The starting design was a 66-residue minibinder, modelled against a peptidyl-prolyl cis-trans isomerase from Desulfovibrionaceae. All structures and outcomes described here are computed predictions, and none was measured in an experiment.

Target sequence: MSTAQTGSEVTIHYTGTLEDGTVIDTSTDKEPVTFVIGENKVFPIVENALVGMSEGEKKTLAIPPEEGFGEHREDMIVKVPETELPDGVEIGAVLRSTTPDGQTALLSVIDITDGNATLDGNHPLAGKTLNFEVELVSVA

Starting binder: RLSLRERFERFLRSARFEEVLPARDFRSPADRIRLILRIAEEETGYLPFLNPEKSREIFFPSFSSQ

The predicted pose of the binder on its target:
């Protein structure tokens, strides 16, 4: 029975959920994922948990923001004049911003007050603790 | 030197905005997160749980200093 070590090529199934158990993404209805431990292809906390696992073993991890998508940042929340936005945009909409040189960012509209829209550029999982179930399908 | 907020504001002042998800198209906070992540994956080819560094970069425009 092989155990996973740094440098092992592993194949896993995973399920990522919010703290309340709501599933955000899962591989269980798709192809499992293959990567080499130590190449930083996944969160470091997940790599560390895989070391020493045997084929068929499952673990569930809590991934706090500092190990995941970071804290929610207030300096990624800015106001723009509402007139800069497409007509009819409401609170809760998601926008794509595109600069003339082709840079893009996805933004959420979180407020529209006094002729200004407040836009949030944070990752949608910023500030959230995630639960991550991993199953080691095979070790090469 | 300009703060992160000031640099982000300048980025946005030069940008055009396109609505890609109307407010009324999501049913729950989790559905909204899934839809945003799917849009980002379609634009970049990177999966958030499997490529977290790249996923962060997509939502955090290039504000890194040199």
């Amino acid at each position: 029975m092989s155990t996973a070590q740094t440098g092992s090529e592993v194949t896993i199934h995973y399920t990522g959920t919010l703290e309340d158990g709501t599933v955000i993404d899962t591989s269980t209805d798709k192809e499992p994922v293959t990567f080499v431990i130590g190449e930083n292809k996944v969160f470091p906390i997940v790599e560390n948990a895989l070391v020493g696992m045997s084929e068929g073993e499952k673990k569930t991890l809590a991934i706090p923001p500092e190990e995941g998508f970071g804290e929610h940042r207030e300096d990624m929340i800015v106001k723009v004049p509402e007139t800069e936005l497409p007509d009819g945009v409401e609170i809760g909409a998601v926008l794509r911003s595109t600069t003339p040189d082709g840079q893009t960012a996805l933004l959420s509209v979180i407020d529209i007050t006094d002729g200004n829209a407040t836009l949030d550029g944070n990752h949608p999982l910023a500030g959230k603790t995630l639960n991550f179930e991993v199953e080691l399908v095979s070790v090469a | 030197r300009l703060s992160l907020r000031e640099r982000f504001e300048r980025f946005l002042r030069s940008a055009r905005f396109e609505e890609v998800l109307p407010a009324r198209d999501f049913r729950s906070p989790a559905d909204r997160i899934r839809l945003i992540l799917r849009i980002a994956e379609e634009e970049t080819g990177y999966l958030p749980f499997l490529n977290p560094e790249k996923s962060r970069e997509i939502f955090f425009p290039s504000f890194s200093s040199q």

The binder's first helix rested on target M76, V78 and their neighbours, and its strand, R16 to L21, paired with target V94 to T98. Its second helix lay over target I24 and P124. The following loop put F49 into a pocket lined by target Y14, L130 and F132, and the third helix reached target F43, L106 and H123. Each round edited the template, meaning the best design so far, and was compared with it. Edits always refer to binder residues.

Round 1 tried E19I/I58F, which left predicted binding about the same. On the binder's strand, I19 kept the glutamate's contact with target L95 and exchanged A93 for P86 and V89. That nonpolar patch suits isoleucine, but no net benefit appeared. Position 58, in the third helix, only grazed target T104 to L106 with either side chain. The template stayed as it was.

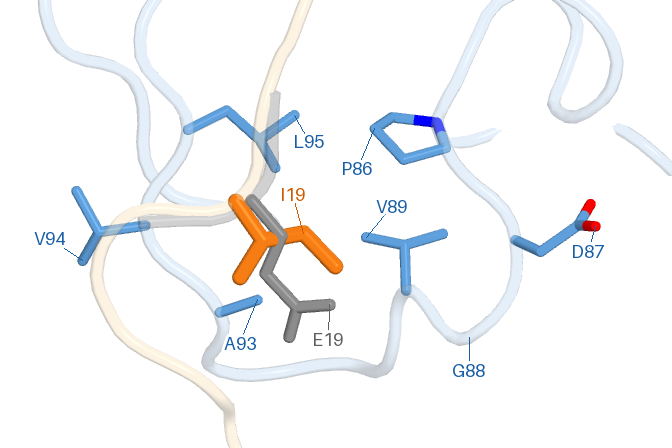
E19I near target P86, V89, A93 and L95, with the old side chain in gray, the new one in orange and target residues in blue. These views use one predicted model apiece and draw its polar contacts as dashes; the description keeps to bonds found in a majority of the models.

In round 2, F11Y/F59T ranked level with the template and was not kept. In the first helix, the new hydroxyl let Y11 hydrogen-bond to target S97 and to the backbone of S97 and A105. In the third helix, F59 had covered target L106, H123 and P124, whereas the small threonine reached only H123. A gain at one site may have cancelled a loss at the other, or both effects may have been small.

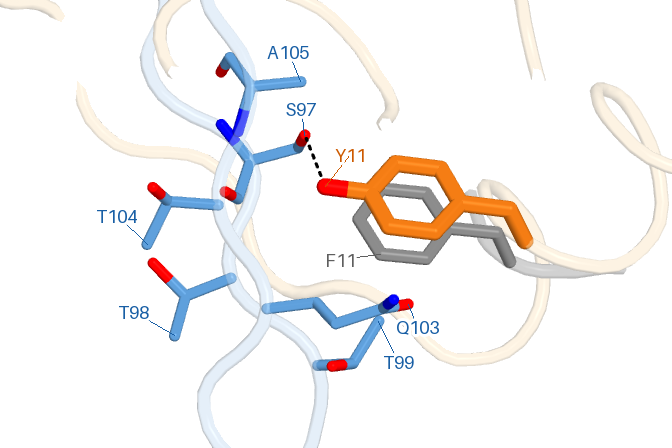
F11Y beside target S97, T99, Q103 and A105.

L12Q/A15N, in round 3, was predicted to weaken binding and was dropped. L12 had packed from the first helix against target V78 and V80, but the polar glutamine found no stable partner, and binder F8 and E9 also lost contacts. In the adjoining loop, N15 formed a hydrogen bond to target S97 and touched T99. The loss of nonpolar packing along the helix probably outweighed that bond.

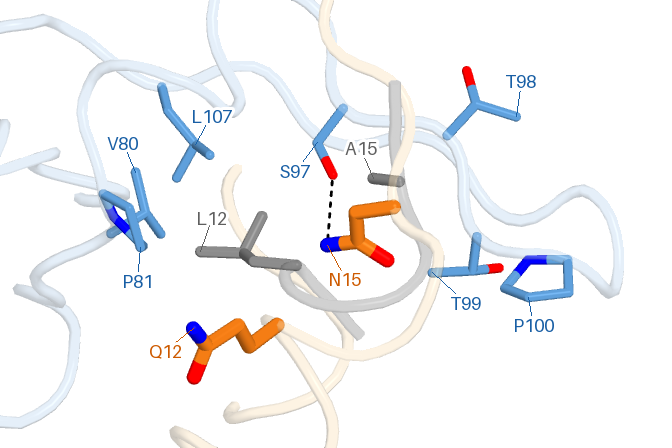
L12Q and A15N, with target V80, S97, T99 and L107.

Round 4 combined R34A/P52F, with no clear change in rank, so the template stood. Shortening R34 in the second helix removed its hydrogen bond to the backbone of target V23 and its packing on I24. F52, in the third helix, kept the proline's contacts with target V42, F43 and F69 and added K41. Either the arginine contributed little or the larger ring made up for it.

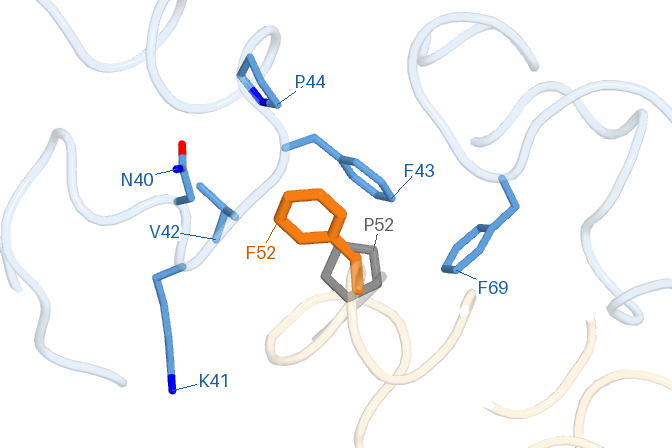
P52F next to target K41, V42, F43 and F69.

For L12E/F59Y in round 5, the prediction was a large loss, and both edits were discarded. E12 still touched target V78 but lost V80, and it put a charge on a nonpolar surface. Y59 gave up the phenylalanine's packing on target L106, H123 and P124 and merely brushed G121, perhaps because the hydroxyl did not fit. Two hydrophobic contact sites were disturbed together, so their shares of the loss could not be separated.

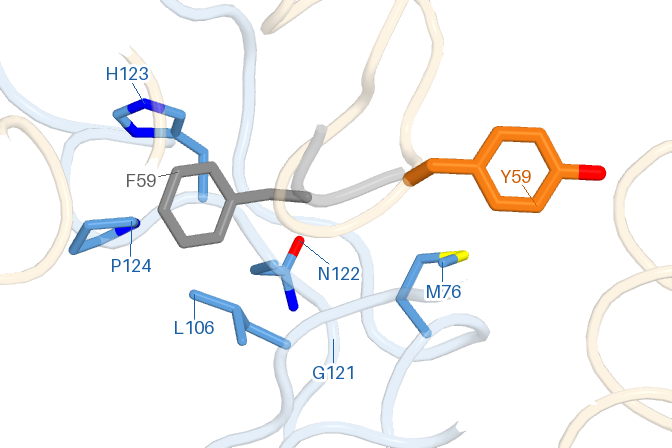
F59Y with target L106, G121, H123 and P124.

Round 6 brought L12V/R32I, which ranked worse and was set aside. Valine preserved the nonpolar character of position 12 but reached only target V78, suggesting that length mattered as well. In the second helix, R32 had hydrogen-bonded to target S108 and the backbone of G92. Isoleucine has no side-chain donor to replace those bonds, and it made no lasting contact with the target.

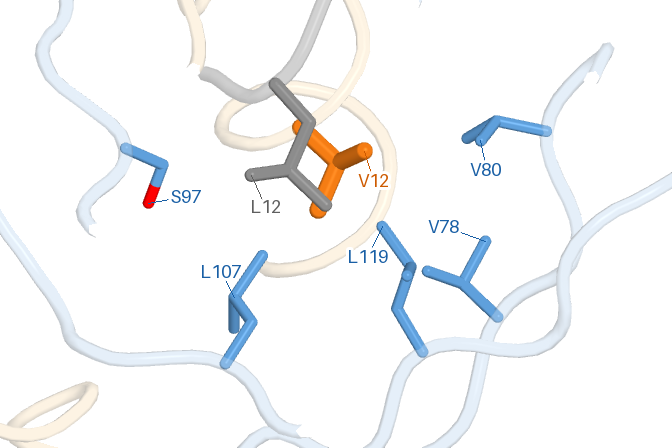
L12V facing target V78, V80 and L107.

The round 7 pair, E18D/I33H, was predicted to be damaging and did not enter the template. D18 kept the strand's backbone pairing with target R96 but lost the salt bridge to it, plausibly because aspartate is one carbon shorter. In the second helix, H33 retained the isoleucine's contacts with target I24, P124, L125 and K128 and added a hydrogen bond to the P124 backbone. The missing salt bridge was a likely cost, though a polar ring among mostly nonpolar neighbours may also have hurt.

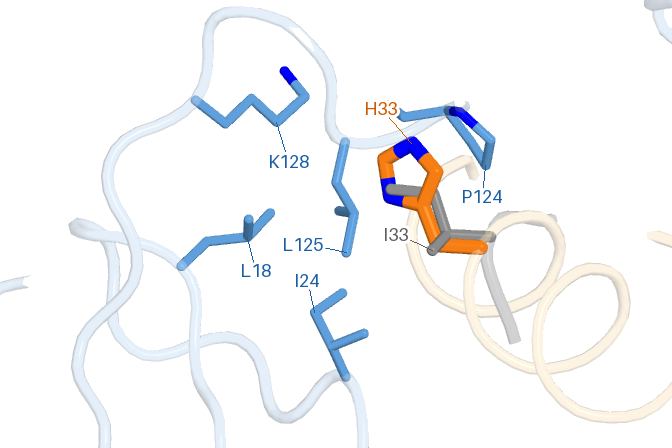
I33H among target I24, P124, L125 and K128.

Round 8 tested A23L/F59S, and predicted binding weakened, leaving the template unchanged. In the loop after the strand, A23 had sat against target G92, while the bulkier leucine only skimmed A93. S59 traded the aromatic ring's packing for a hydrogen bond to the backbone of target H123. Since threonine at 59 had been tolerated alongside F11Y, the lost ring could not be assumed to explain the whole result.

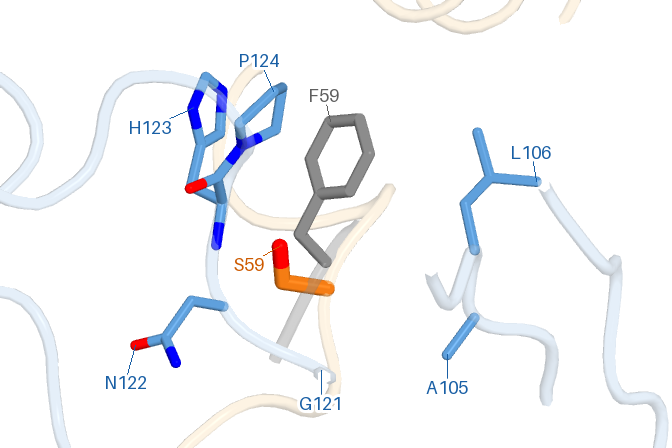
F59S near target L106, H123 and P124.

With R16Q/V20F, round 9 ranked below the template, and neither edit was retained. Both strand positions held their backbone hydrogen bonds, Q16 to target T98 and F20 to target V94. However, F20 lost the valine's side-chain packing on V94, and neighbouring binder E19 came away from target A93 and L95. This suggested that the ring was too bulky for the snug fit between the strands.

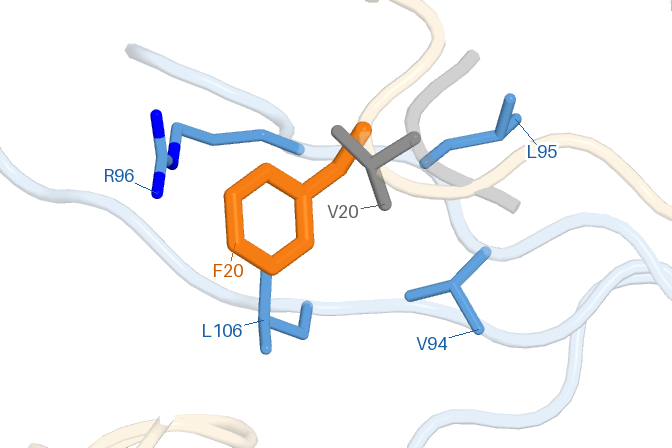
V20F alongside target V94, L95 and R96.

Round 10 introduced E19W/F49V, a predicted loss that was not carried forward. W19 spread over target P86, G88, V89 and A93, but both it and binder F17 lost contact with target L95. In the pocket, V49 still touched target Y14, I24, D25, L130 and F132 but no longer reached G16 or L125. An underfilled pocket was a plausible cause, although the tryptophan may have contributed by shifting the strand.

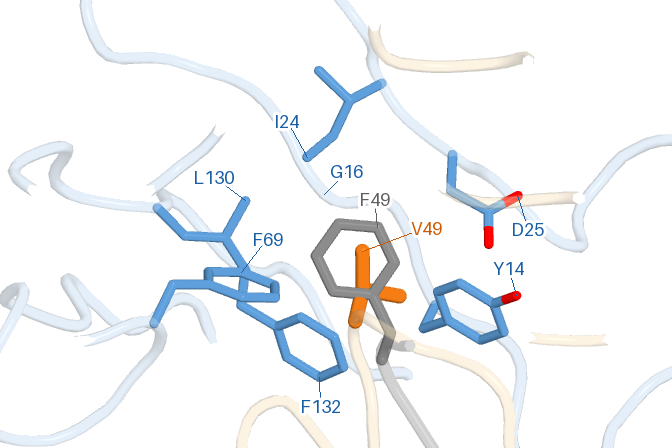
F49V amid target Y14, G16, I24, L130 and F132.

R32V/P52F followed in round 11 and ranked worse, so it was left out. Like isoleucine before it, V32 could not make the arginine's hydrogen bonds to target G92 and S108. F52 this time lay on target F43 and P44, away from V42 and F69. P52F had been tolerated in round 4, which pointed to the loss of R32 as the likelier cause, though the ring's different placement left some doubt.

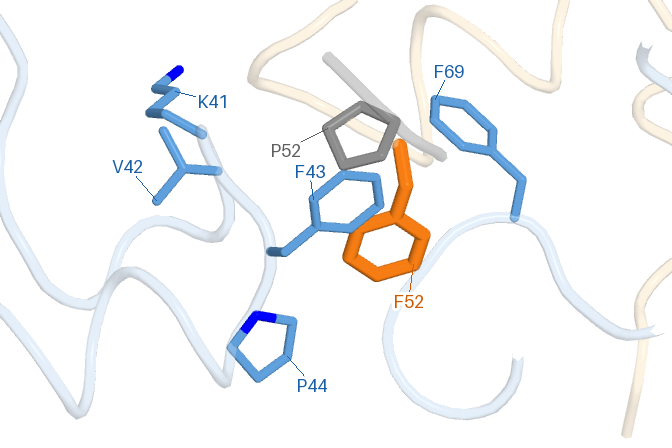
P52F beside target V42, F43, P44 and F69.

In round 12, L21M/E43M was predicted to be tolerated, with no gain to justify a new template. At the end of the strand, M21 reproduced the leucine's backbone pairing and packing with target V94. In the second helix, M43 replaced a salt bridge to target R96 with packing on R96 and L106. That charge pair appeared to be replaceable, at least by a side chain offering nonpolar contact.

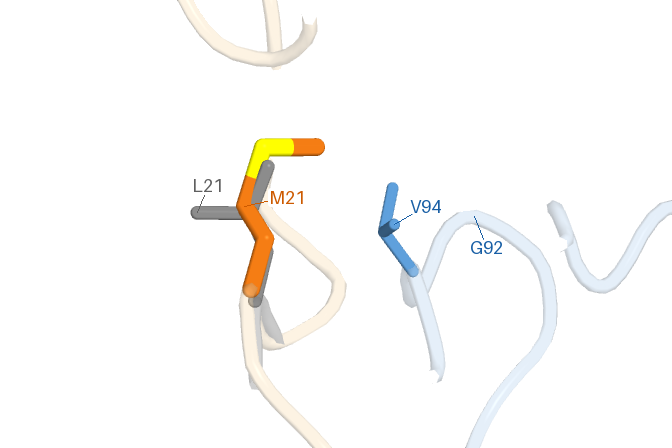
L21M with target G92 and V94.

Round 13 made the edits E9Y/E43D, and the rank hardly moved. Y9, in the first helix, lost the glutamate's contact with target V78 and only brushed K79. D43 maintained the salt bridge to target R96, so the shorter acid could reach from this position where it had not from position 18. The template was again unchanged.

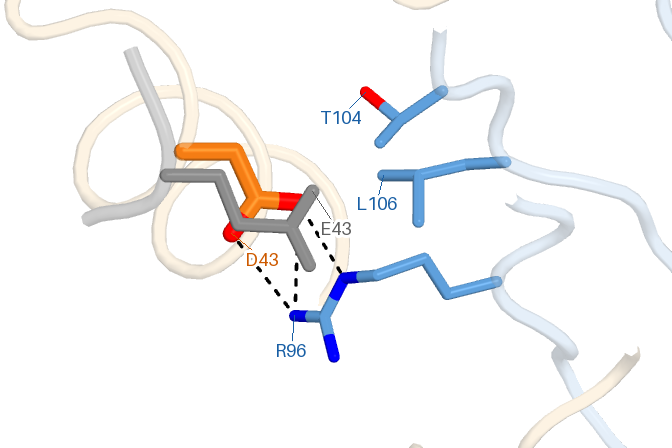
E43D near target R96, T104 and L106.

F11Y/L50F, the round 14 pair, was predicted to strengthen binding and became the template. Y11 again hydrogen-bonded to target S97 and the backbone of S97 and A105. In the loop, L50 had touched only target Y14 and V33, whereas F50 also reached I12, F35 and V42, filling more of that hydrophobic surface. Binder S55 lost its hydrogen bond to target H123. Better filling by F50 was a reasonable explanation, but F59 was also intact here, unlike in round 2, so Y11 may have shared the credit.

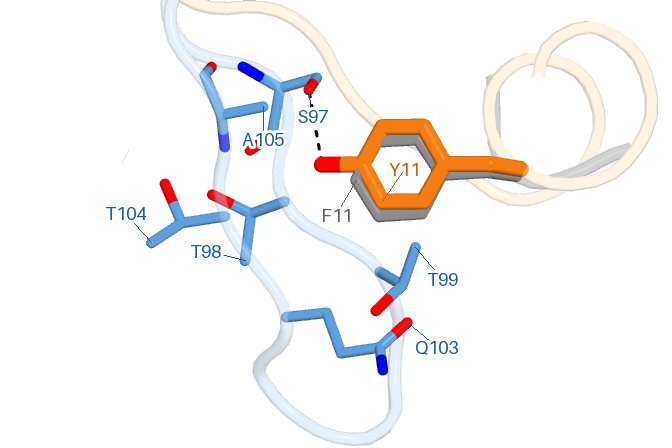
F11Y with target S97, T99, Q103 and A105.

Round 15 added S14A/S65E, which ranked better and was adopted as the template. Position 14, in the first helix, made only glancing contact with target T98 to P100 before and after, and position 65 in the tail had no stable partner either way. The contacts did not explain the gain. Alanine favors helices more than serine does, so a steadier first helix was one possibility.

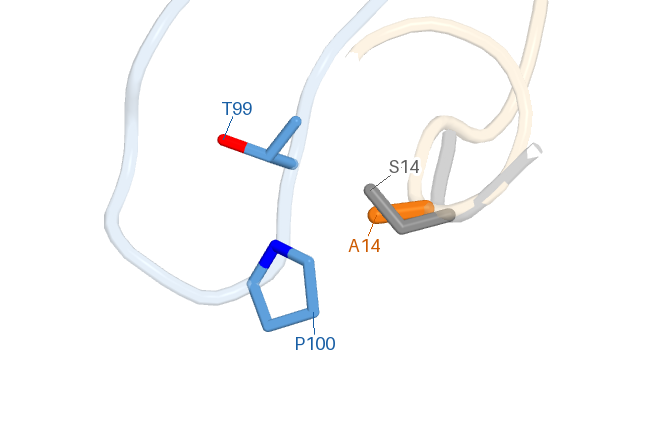
S14A close to target T99 and P100.

In round 16, R5G/E18D gave a predicted loss and was rejected. G5 replaced the arginine's packing on target D75 with a backbone hydrogen bond, while binder L4, E9 and L12 each lost a contact, as might follow if glycine loosened the first helix. D18 once more kept its backbone pairing with target R96 without the salt bridge. Both designs with E18D had now ranked worse, though each carried a second edit.

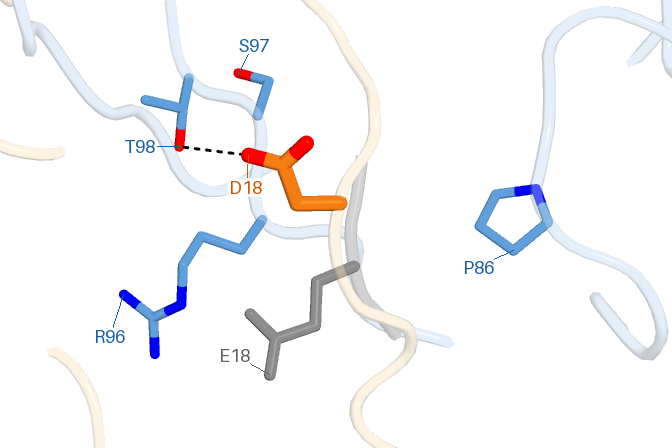
E18D opposite target R96, S97 and T98.

The best design overall was the round 15 template, which carried F11Y/S14A/L50F/S65E. It ranked far better than the starting design, and its interface was modelled with confidence.

Final binder: RLSLRERFERYLRAARFEEVLPARDFRSPADRIRLILRIAEEETGYLPFFNPEKSREIFFPSFSEQ

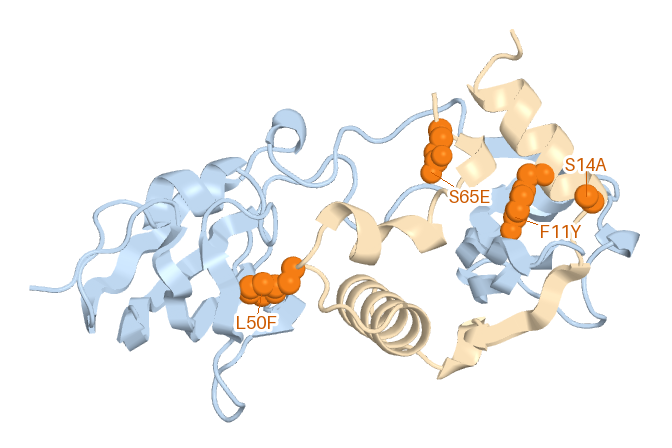
The whole final complex, with the target in pale blue, the binder in pale orange and the side chains that differ from the start as orange spheres.

Because edits came in pairs, the preferences at single positions are inferences. The predictions favor a binder that pairs a strand with target V94 to T98 and packs hydrophobic side chains on either side of it. Along the strand, that means F17 against target L95 and L107, a glutamate at 18 long enough to reach target R96, and a compact valine at 20. In the first helix, they favor leucine at 12 spanning target V78 and V80, and tyrosine at 11 bonding to target S97 and A105. They also favor phenylalanines at 49 and 50 to fill the region around target Y14, and arginine at 32 to donate hydrogen bonds to target G92 and S108. Phenylalanine at 59, over target L106 and P124, remains the safest choice there.

Positions 9, 21, 34, 43 and 58 appear more forgiving. The predictions argue against polar or shorter residues at 12, aspartate at 18, branched nonpolar residues at 32, extra bulk at 20 or 23, valine at 49, tyrosine or serine at 59, and glycine at 5. They give little support to trading established nonpolar packing for a single new hydrogen bond.